# Interface edits in an antibody Fv against DsrE

The antibody Fv described here covers a largely helical surface of the bacterial sulfur reduction protein DsrE, together with adjoining loops and short stretches of strand. This surface mixes nonpolar side chains with glutamates and lysines.

Target sequence: MEYPEFLLTLTAHERDSNNVTIAFTMGMKGAQKGYKTELILLSDGVHLAKKGYAETIDIGAPFKPMAELLPAFLEAGGTLKVCGNCMEHNGVKEEDLVEEAEIVSADYVVDAVMNSKRSLQLN

Starting design: VH: QVQLVQSGAEVKKPGSSVKVSCKASGGTFSKSNISWVRQAPGQGLEYLGEVFNGSDGTNYNKKFKGRVTITADKSTSTAYMELSSLRSEDTAVYYCARTDVTYENRNGGKFYWGQGTMVTVSS VL: DVVMTQSPLSLPVTLGQPASISCRSSQSFPEKIARLTLNWFQQRPGQSPRRLIYKLSRRDSGVPDRFSGSGSGTDFTLKISRVEAEDVGVYYCMQRRWRPYTFGQGTKLEIK

Here is the predicted structure of the unmutated complex.
């Protein structure tokens, strides 16, 4: 199993749009620099992987809106993963997700944390 | 419609530098990535690096060990690739390529190639 | 770096017959990841490359439906159901999962 070099975890959705914006900004930058970069959505953060959800988040200059950050993160090679149990708890269905989202287990999340080179955890 | 027009062919001596321009028209330059790929005569394609116009980030293929510098001028919608300490094996056609990044078409947006710039390195 | 290895490197084909080009990656790409990263390019003699297939199996604008892409894991395939004279050129697979982006060596398709 290949694990990321730079791992981000994010539990927030619109309740903390600053931390959402920071997570995707750092994720985008990490991927653009060539680090194997992965962002795992946990808890309420799973809503961010729904089609059309994240693109409404815009905290304003000097930050880019999520409508730009999410696609830039993915285009740079960033990987988006979503906790399956958190999806079930939040009523998020697989068909609701953007194409790029991968559903993962709690076991995977622990392994990713333990095997990444560095992590940044935002709530 | 997006077009990429590159600067003309160059003949260079070993040890010198070359700077190739790539002027983009159409679309939104600030939402695009410009990558550089070369092709030695009779050989395959090789990635040099890219500029991410949305973040001003860059990425370089480490094979070139700092000999490559990629920049962009947003006011003229032009990307540049400079290759220093030229060697005869750097003789190649150098292409710019543009990917437009959109929320709807992530990791597969429109992909355009410039016409190529022949760089010949000979004594 | 992810190494992409193409076979065959030279592919003479009779007009109207099918052609198949293999691309193998040094790292595994499950189908979902391959749909995010795997591209095929065509370079006709004397021209810039042109994208044929992106996201593993999607044809780019203006690409005839005789071209198809598939695969997962380490094995990927470009198929041409019926080769036409205009298909002469070199074909490259490319992965965009990890930088540096890497290409296969190219497969030269010729009409025999």
């Amino acid at each position: 199993m290949e694990y990321p070099e730079f791992l981000l975890t994010l539990t927030a959705h619109e309740r903390d749009s600053n931390n959402v914006t920071i997570a995707f900004t750092m994720g985008m930058k990490g991927a653009q620099k060539g680090y194997k970069t992965e962002l795992i959505l946990l808890s309420d953060g799973v809503h961010l992987a729904k089609k059309g959800y994240a693109e409404t988040i815009d905290i304003g200059a000097p930050f880019k809106p999520m409508a730009e950050l999410l696609p830039a993160f993915l285009e740079a090679g960033g990987t988006l993963k979503v906790c399956g149990n958190c999806m079930e708890h939040n009523g998020v269905k697989e068909e609701d997700l953007v194409e790029e989202a991968e559903i993962v287990s709690a076991d995977y999340v622990v392994d990713a944390v333990m095997n990444s080179k560095r992590s940044l955890q935002l709530n | 419609q997006v077009q990429l027009v590159q600067s003309g062919a160059e003949v260079k001596k070993p040890g010198s530098s070359v700077k190739v321009s790539c002027k983009a028209s159409g679309g939104t330059f600030s939402k695009s990535n410009i990558s550089w790929v070369r092709q030695a005569p009779g050989q395959g394609l090789e990635y040099l690096g890219e500029v991410f116009n949305g973040s001003d980030g860059t990425n370089y293929n480490k094979k070139f060990k700092g000999r490559v510098t990629i920049t962009a001028d947003k006011s003229t919608s032009t990307a540049y690739m400079e290759l220093s300490s030229l060697r005869s094996e750097d003789t190649a056609v150098y292409y710019c390529a543009r990917t437009d990044v959109t929320y709807e078409n992530r990791n597969g947006g429109k992909f355009y190639w410039g016409q190529g710039t022949m760089v010949t390195v000979s004594s | 770096d992810v190494v992409m290895t193409q076979s065959p490197l030279s592919l003479p084909v009779t007009l109207g017959q099918p052609a198949s080009i293999s691309c193998r990656s040094s790292q595994s790409f499950p189908e979902k990841i391959a749909r995010l990263t795997l591209n095929w390019f065509q370079q006709r003699p004397g021209q810039s490359p042109r994208r044929l297939i992106y996201k593993l199996s999607r044809r780019d604008s203006g690409v005839p439906d005789r071209f198809s892409g598939s695969g997962s894991g380490t094995d990927f395939t470009l198929k041409i159901s019926r080769v036409e004279a205009e298909d002469v050129g070199v074909y490259y697979c490319m992965q965009r999962r990890w930088r540096p982006y890497t290409f296969g060596q190219g497969t030269k398709l010729e009409i025999k």

Binder residues are marked heavy or light and numbered sequentially along each chain, not by an antibody scheme. All structures and binding effects are computed predictions, and none is an experimental observation. Each design makes one edit to the baseline, the best design up to that point.

## Heavy N to K at position 33

With N to K at position 33 in CDR-H1, computed binding goes down, and the starting design remains the baseline. The asparagine only grazes target E75, whereas lysine packs against it and forms a salt bridge. However, heavy N59 loses its hydrogen bond to the target Q32 backbone, and heavy Y103 leaves target P71. These losses may outweigh the new charge pair.

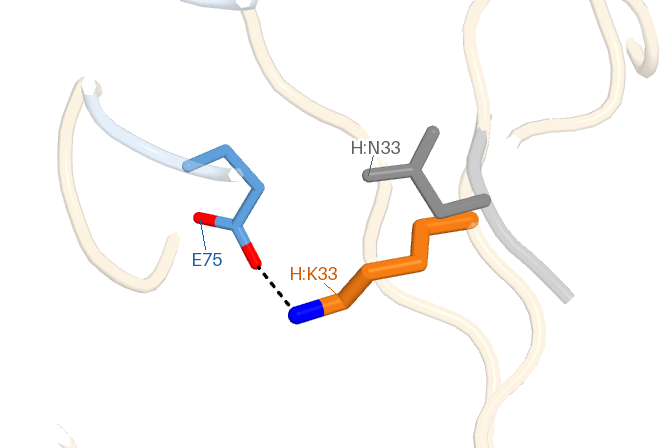
Heavy N to K at position 33 beside target E75, with the old side chain gray, the new one orange and the target blue. In every panel, a dashed line is a polar contact in that particular model; a bond that most other predictions lack is treated as absent in the text.

## Light T to R at position 37

The design with T to R at position 37 in CDR-L1 is predicted to bind better and becomes the baseline. Threonine has no stable target contact. Arginine hydrogen-bonds to the backbone of target L74, G77 and G78 and rests against G77, where a helix gives way to a loop. Helix ends of this kind expose carbonyl oxygens, which plausibly suit a long, positive hydrogen-bond donor.

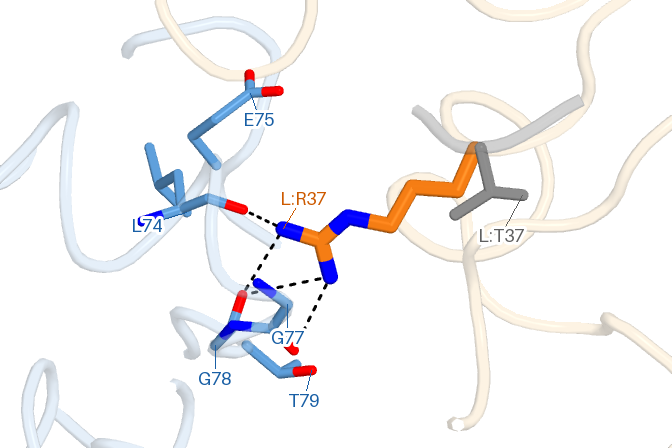
Light T to R at position 37, with target L74, E75, G77, G78 and T79.

## Light R to W at position 37

Computed binding goes down with R to W at position 37, so arginine stays. Tryptophan lies against target L74 and G77 but makes none of arginine's backbone hydrogen bonds, and light E31 loses a salt bridge to target K81. Bulk alone appears to be a poor substitute for polar contacts here.

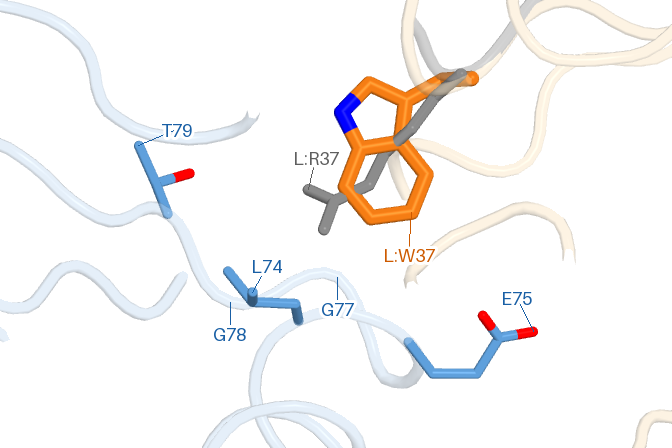
Light R to W at position 37, with target L74, E75, G77, G78 and T79.

## Heavy R to H at position 106

The edit R to H at position 106 in CDR-H3 leaves computed binding about the same and is not kept. Arginine packs against target P71, L74, V98 and E100 and forms a salt bridge with E100, while histidine only brushes V98 and E100. The local contacts do not explain this tolerance, although new packing of light I33 against target A101 and E102 may compensate.

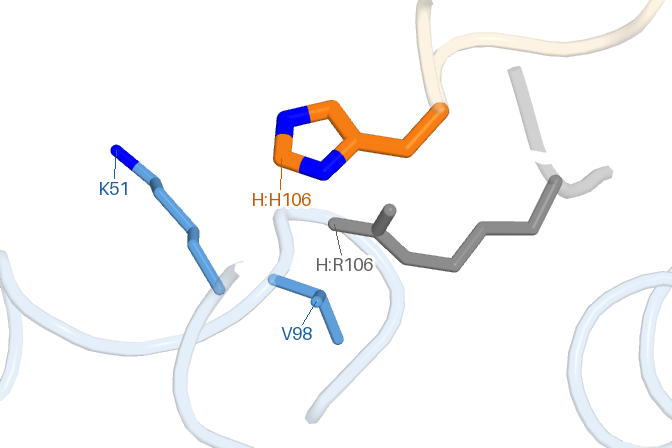
Heavy R to H at position 106, with the old binder overlaid on the new pose and target K51 and V98 drawn.

## Light R to E at position 37

With R to E at position 37, the Fv is predicted to bind worse, and the baseline keeps arginine. The hydrogen bonds to the backbone of target L74, G77 and G78 disappear, and glutamate finds no lasting contact. A carboxylate cannot donate hydrogen bonds to carbonyl oxygens, which probably accounts for the decline.

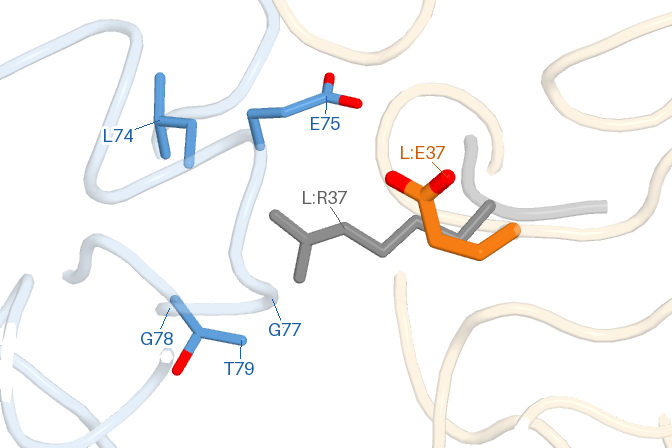
Light R to E at position 37, with target L74, E75, G77, G78 and T79.

## Heavy N to L at position 107

Computed binding goes up with N to L at position 107 in CDR-H3, and the edit is carried forward. Asparagine packs against target L74 and hydrogen-bonds through its own backbone to target E75. Leucine packs against both residues. A nonpolar side chain likely suits the target leucine and the glutamate's methylene groups better than an amide does. The gain comes despite a lost salt bridge between heavy K31 and target E68.

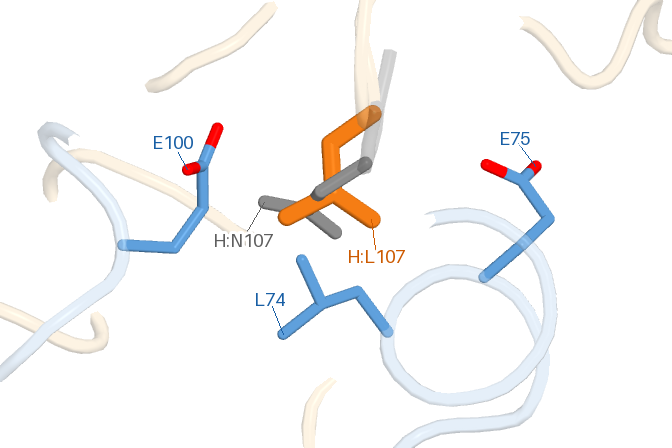
Heavy N to L at position 107, with target L74, E75 and E100.

## Light R to W at position 99

Predicted binding is essentially unchanged by R to W at position 99 in CDR-L3, and the baseline stands. Arginine's hydrogen bond to the target A76 backbone gives way to a glancing contact with target G34. Light Y101 now bonds to the same target residue's backbone, which may offset the loss.

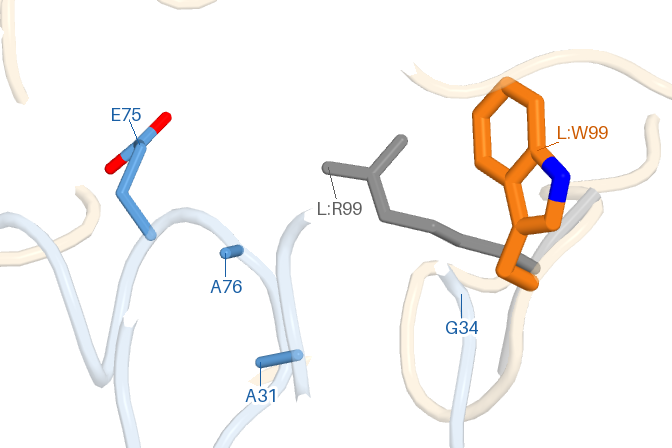
Light R to W at position 99, with target A31, G34, E75 and A76.

## Light K to R at position 55

The design with K to R at position 55 in CDR-L2 is predicted to bind about as well as the baseline, so lysine stays. Lysine forms a salt bridge with target E99, and arginine reaches both E99 and E100. Either positive side chain seems adequate beside this acidic loop.

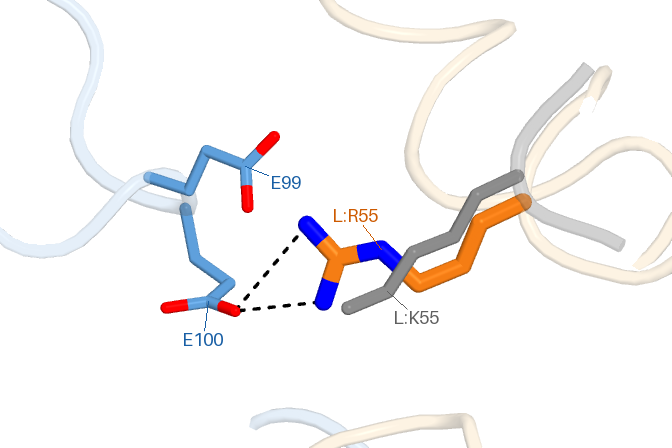
Light K to R at position 55, with target E99 and E100.

## Light L to I at position 36

After L to I at position 36 in CDR-L1, computed binding goes down, and the edit is dropped. Leucine packs against target E99 and E100, whereas isoleucine holds no consistent contact. The two are isomers, so shape is the likely cause: branching nearer the backbone may keep isoleucine from fitting against the loop.

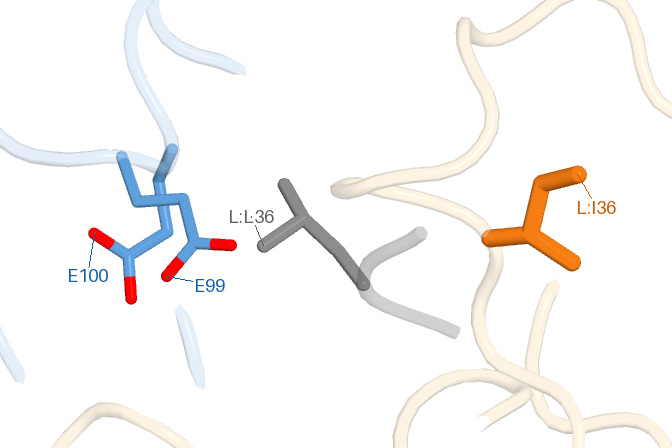
Light L to I at position 36, with target E99 and E100.

## Light Y to D at position 101

Computed binding holds level with Y to D at position 101 in CDR-L3, and tyrosine is retained. The ring only skims target E75, A76 and G77, and aspartate makes no stable contact. This side chain appears to contribute little to the baseline interface.

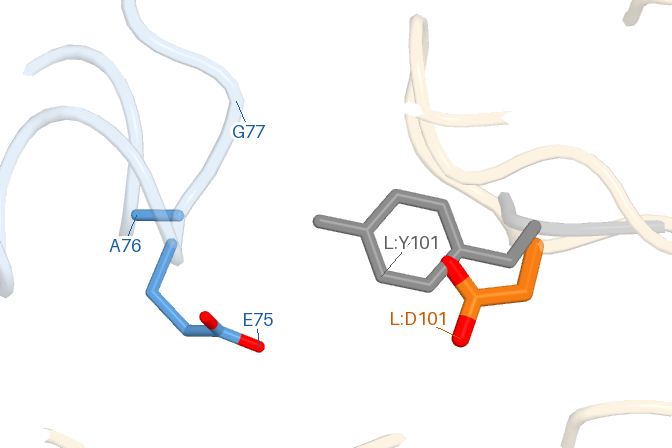
Light Y to D at position 101, with target E75, A76 and G77.

## Heavy R to L at position 106

With R to L at position 106, the Fv is predicted to bind better, giving a new baseline. Leucine keeps the packing against target P71, L74, V98 and E100, but gives up contact with L70 and the salt bridge to E100. Elsewhere, heavy K31 regains its salt bridge to target E68.

Leucine may cover this largely nonpolar patch without the cost of stripping water from a charge. If that cost cancels much of what arginine's contacts provide, it would also explain why the loosely touching histidine fares about the same as arginine.

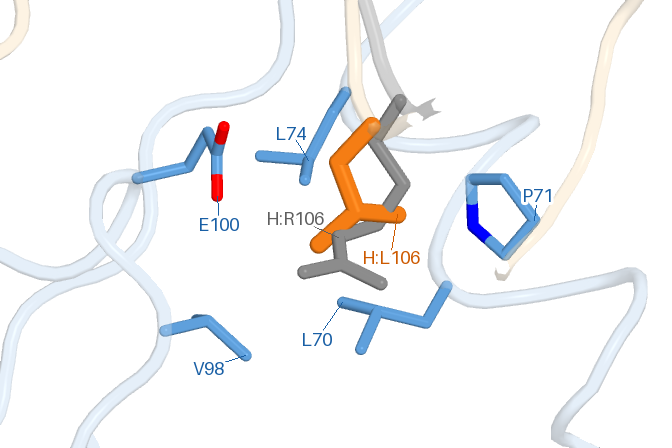
Heavy R to L at position 106, with target L70, P71, L74, V98 and E100.

## Heavy F to Y at position 52

The edit F to Y at position 52 in CDR-H2 has no clear effect on computed binding and is not adopted. Both rings lie against target Q32 and A76, and the added hydroxyl gains no hydrogen bond to the target. The shared ring seems sufficient.

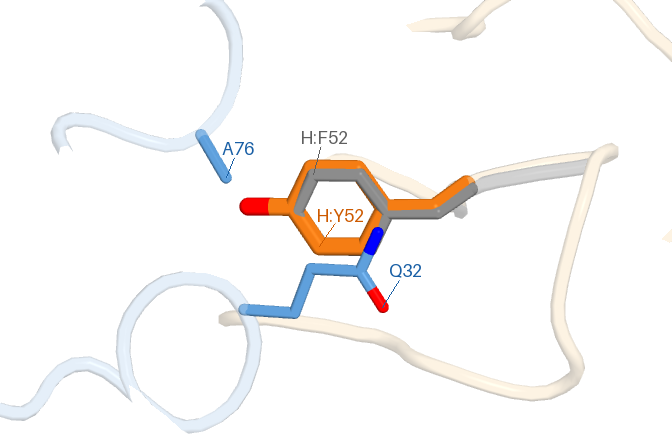
Heavy F to Y at position 52, with target Q32 and A76.

## Heavy Y to V at position 103

Predicted binding stays about level after Y to V at position 103 in CDR-H3, so the baseline keeps tyrosine. The tyrosine hydrogen-bonds to the target G52 backbone and spreads across target G52, A54, E55, A67, L70 and P71. Valine retains only the packing against E55, A67 and P71, suggesting that the ring's wider reach adds little net benefit.

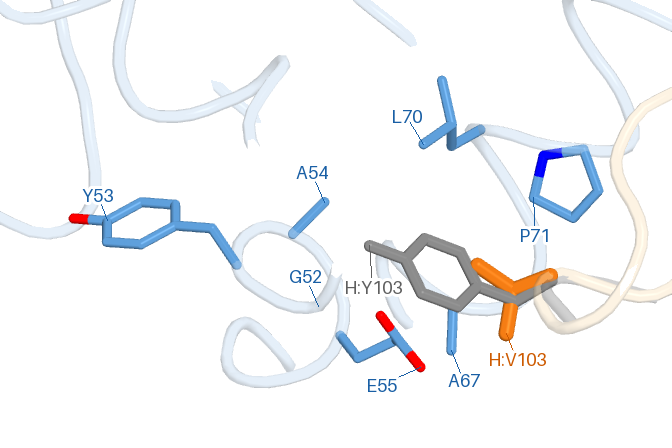
Heavy Y to V at position 103, with target G52 through E55, A67, L70 and P71.

## Heavy L to M at position 107

The design with L to M at position 107 is predicted to bind much like the baseline, and leucine stays. In this baseline, leucine packs against target L74 and E100, and methionine does the same. The site appears to accept either a branched or a flexible nonpolar side chain.

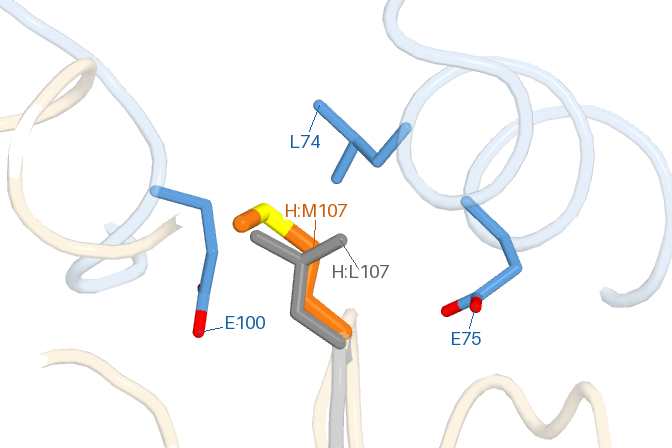
Heavy L to M at position 107, with target L74, E75 and E100.

## Light R to K at position 58

No appreciable change in computed binding follows R to K at position 58 in CDR-L2, and arginine is retained. Both residues form a salt bridge with target E99, so the exact shape of the charged group seems unimportant.

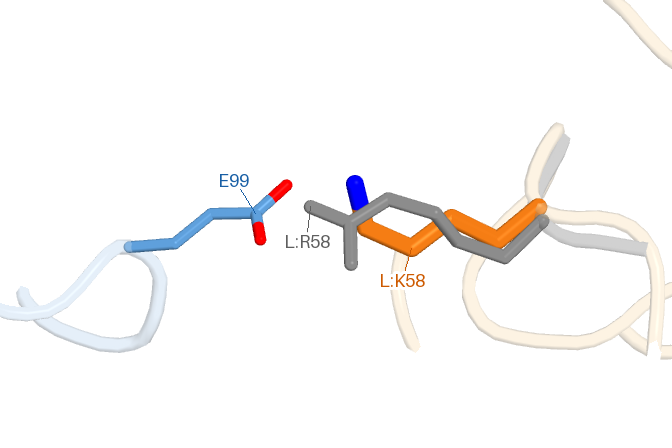
Light R to K at position 58, with target E99.

## Heavy L to K at position 107

With L to K at position 107, computed binding goes down, and the baseline keeps leucine. Lysine loses the packing against target L74 and E100 and forms no stable contact, even with glutamates in the area. Heavy L106 also comes away from target L74 and V98, and heavy Y103 from target P71. A charge here probably unsettles the neighboring nonpolar contacts of CDR-H3.

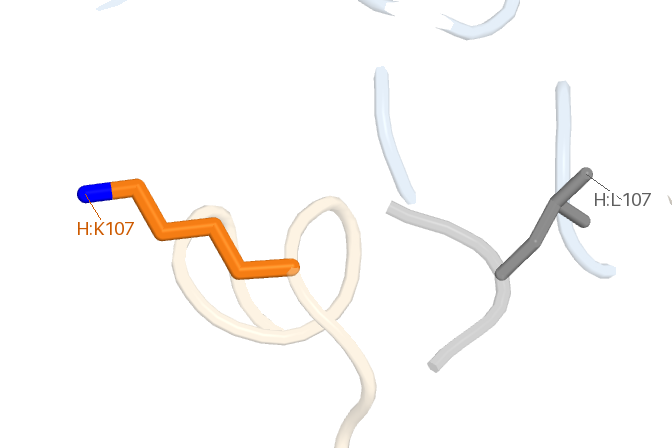
Heavy L to K at position 107, with the old binder overlaid on the new pose and no target residue near enough to draw.

## The combined edits

The best design overall carries light T to R at position 37, heavy N to L at position 107 and heavy R to L at position 106. It is predicted to bind far better than the start, and its interface is modelled with confidence.

Final design: VH: QVQLVQSGAEVKKPGSSVKVSCKASGGTFSKSNISWVRQAPGQGLEYLGEVFNGSDGTNYNKKFKGRVTITADKSTSTAYMELSSLRSEDTAVYYCARTDVTYENLLGGKFYWGQGTMVTVSS VL: DVVMTQSPLSLPVTLGQPASISCRSSQSFPEKIARLRLNWFQQRPGQSPRRLIYKLSRRDSGVPDRFSGSGSGTDFTLKISRVEAEDVGVYYCMQRRWRPYTFGQGTKLEIK

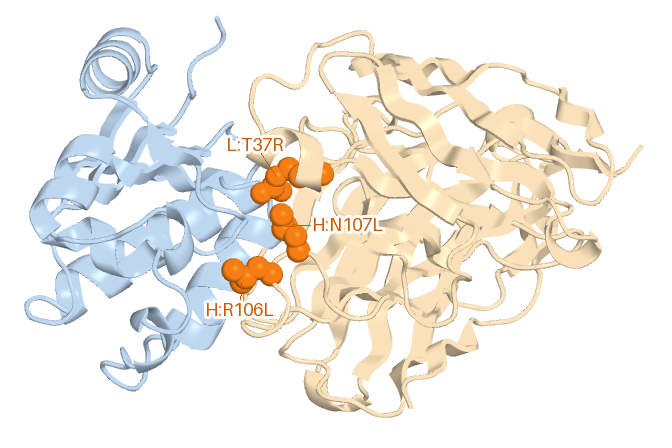
The whole final complex, with the target pale blue, the binder pale orange and side chains that differ from the start shown as orange spheres.

## What the predictions favor against DsrE

The predictions favor nonpolar packing around target L74, with leucine at heavy 106 and leucine or methionine at heavy 107. The nearby backbone of target L74, G77 and G78 calls for different chemistry, best supplied among the residues tried by arginine's hydrogen bonds at light 37. At the acidic loop bearing target E99 and E100, leucine is preferred at light 36, while lysine and arginine serve about equally at light 55 and 58.

Heavy 52 and 103 and light 99 and 101 each tolerate the one replacement tried. The predictions disfavor lysine at heavy 33 or 107, tryptophan or glutamate at light 37, and isoleucine at light 36. Despite the many glutamates on this surface, an extra salt bridge does not by itself raise computed binding. The predicted gains come with nonpolar side chains on the nonpolar patch and a hydrogen-bond donor at the end of the helix.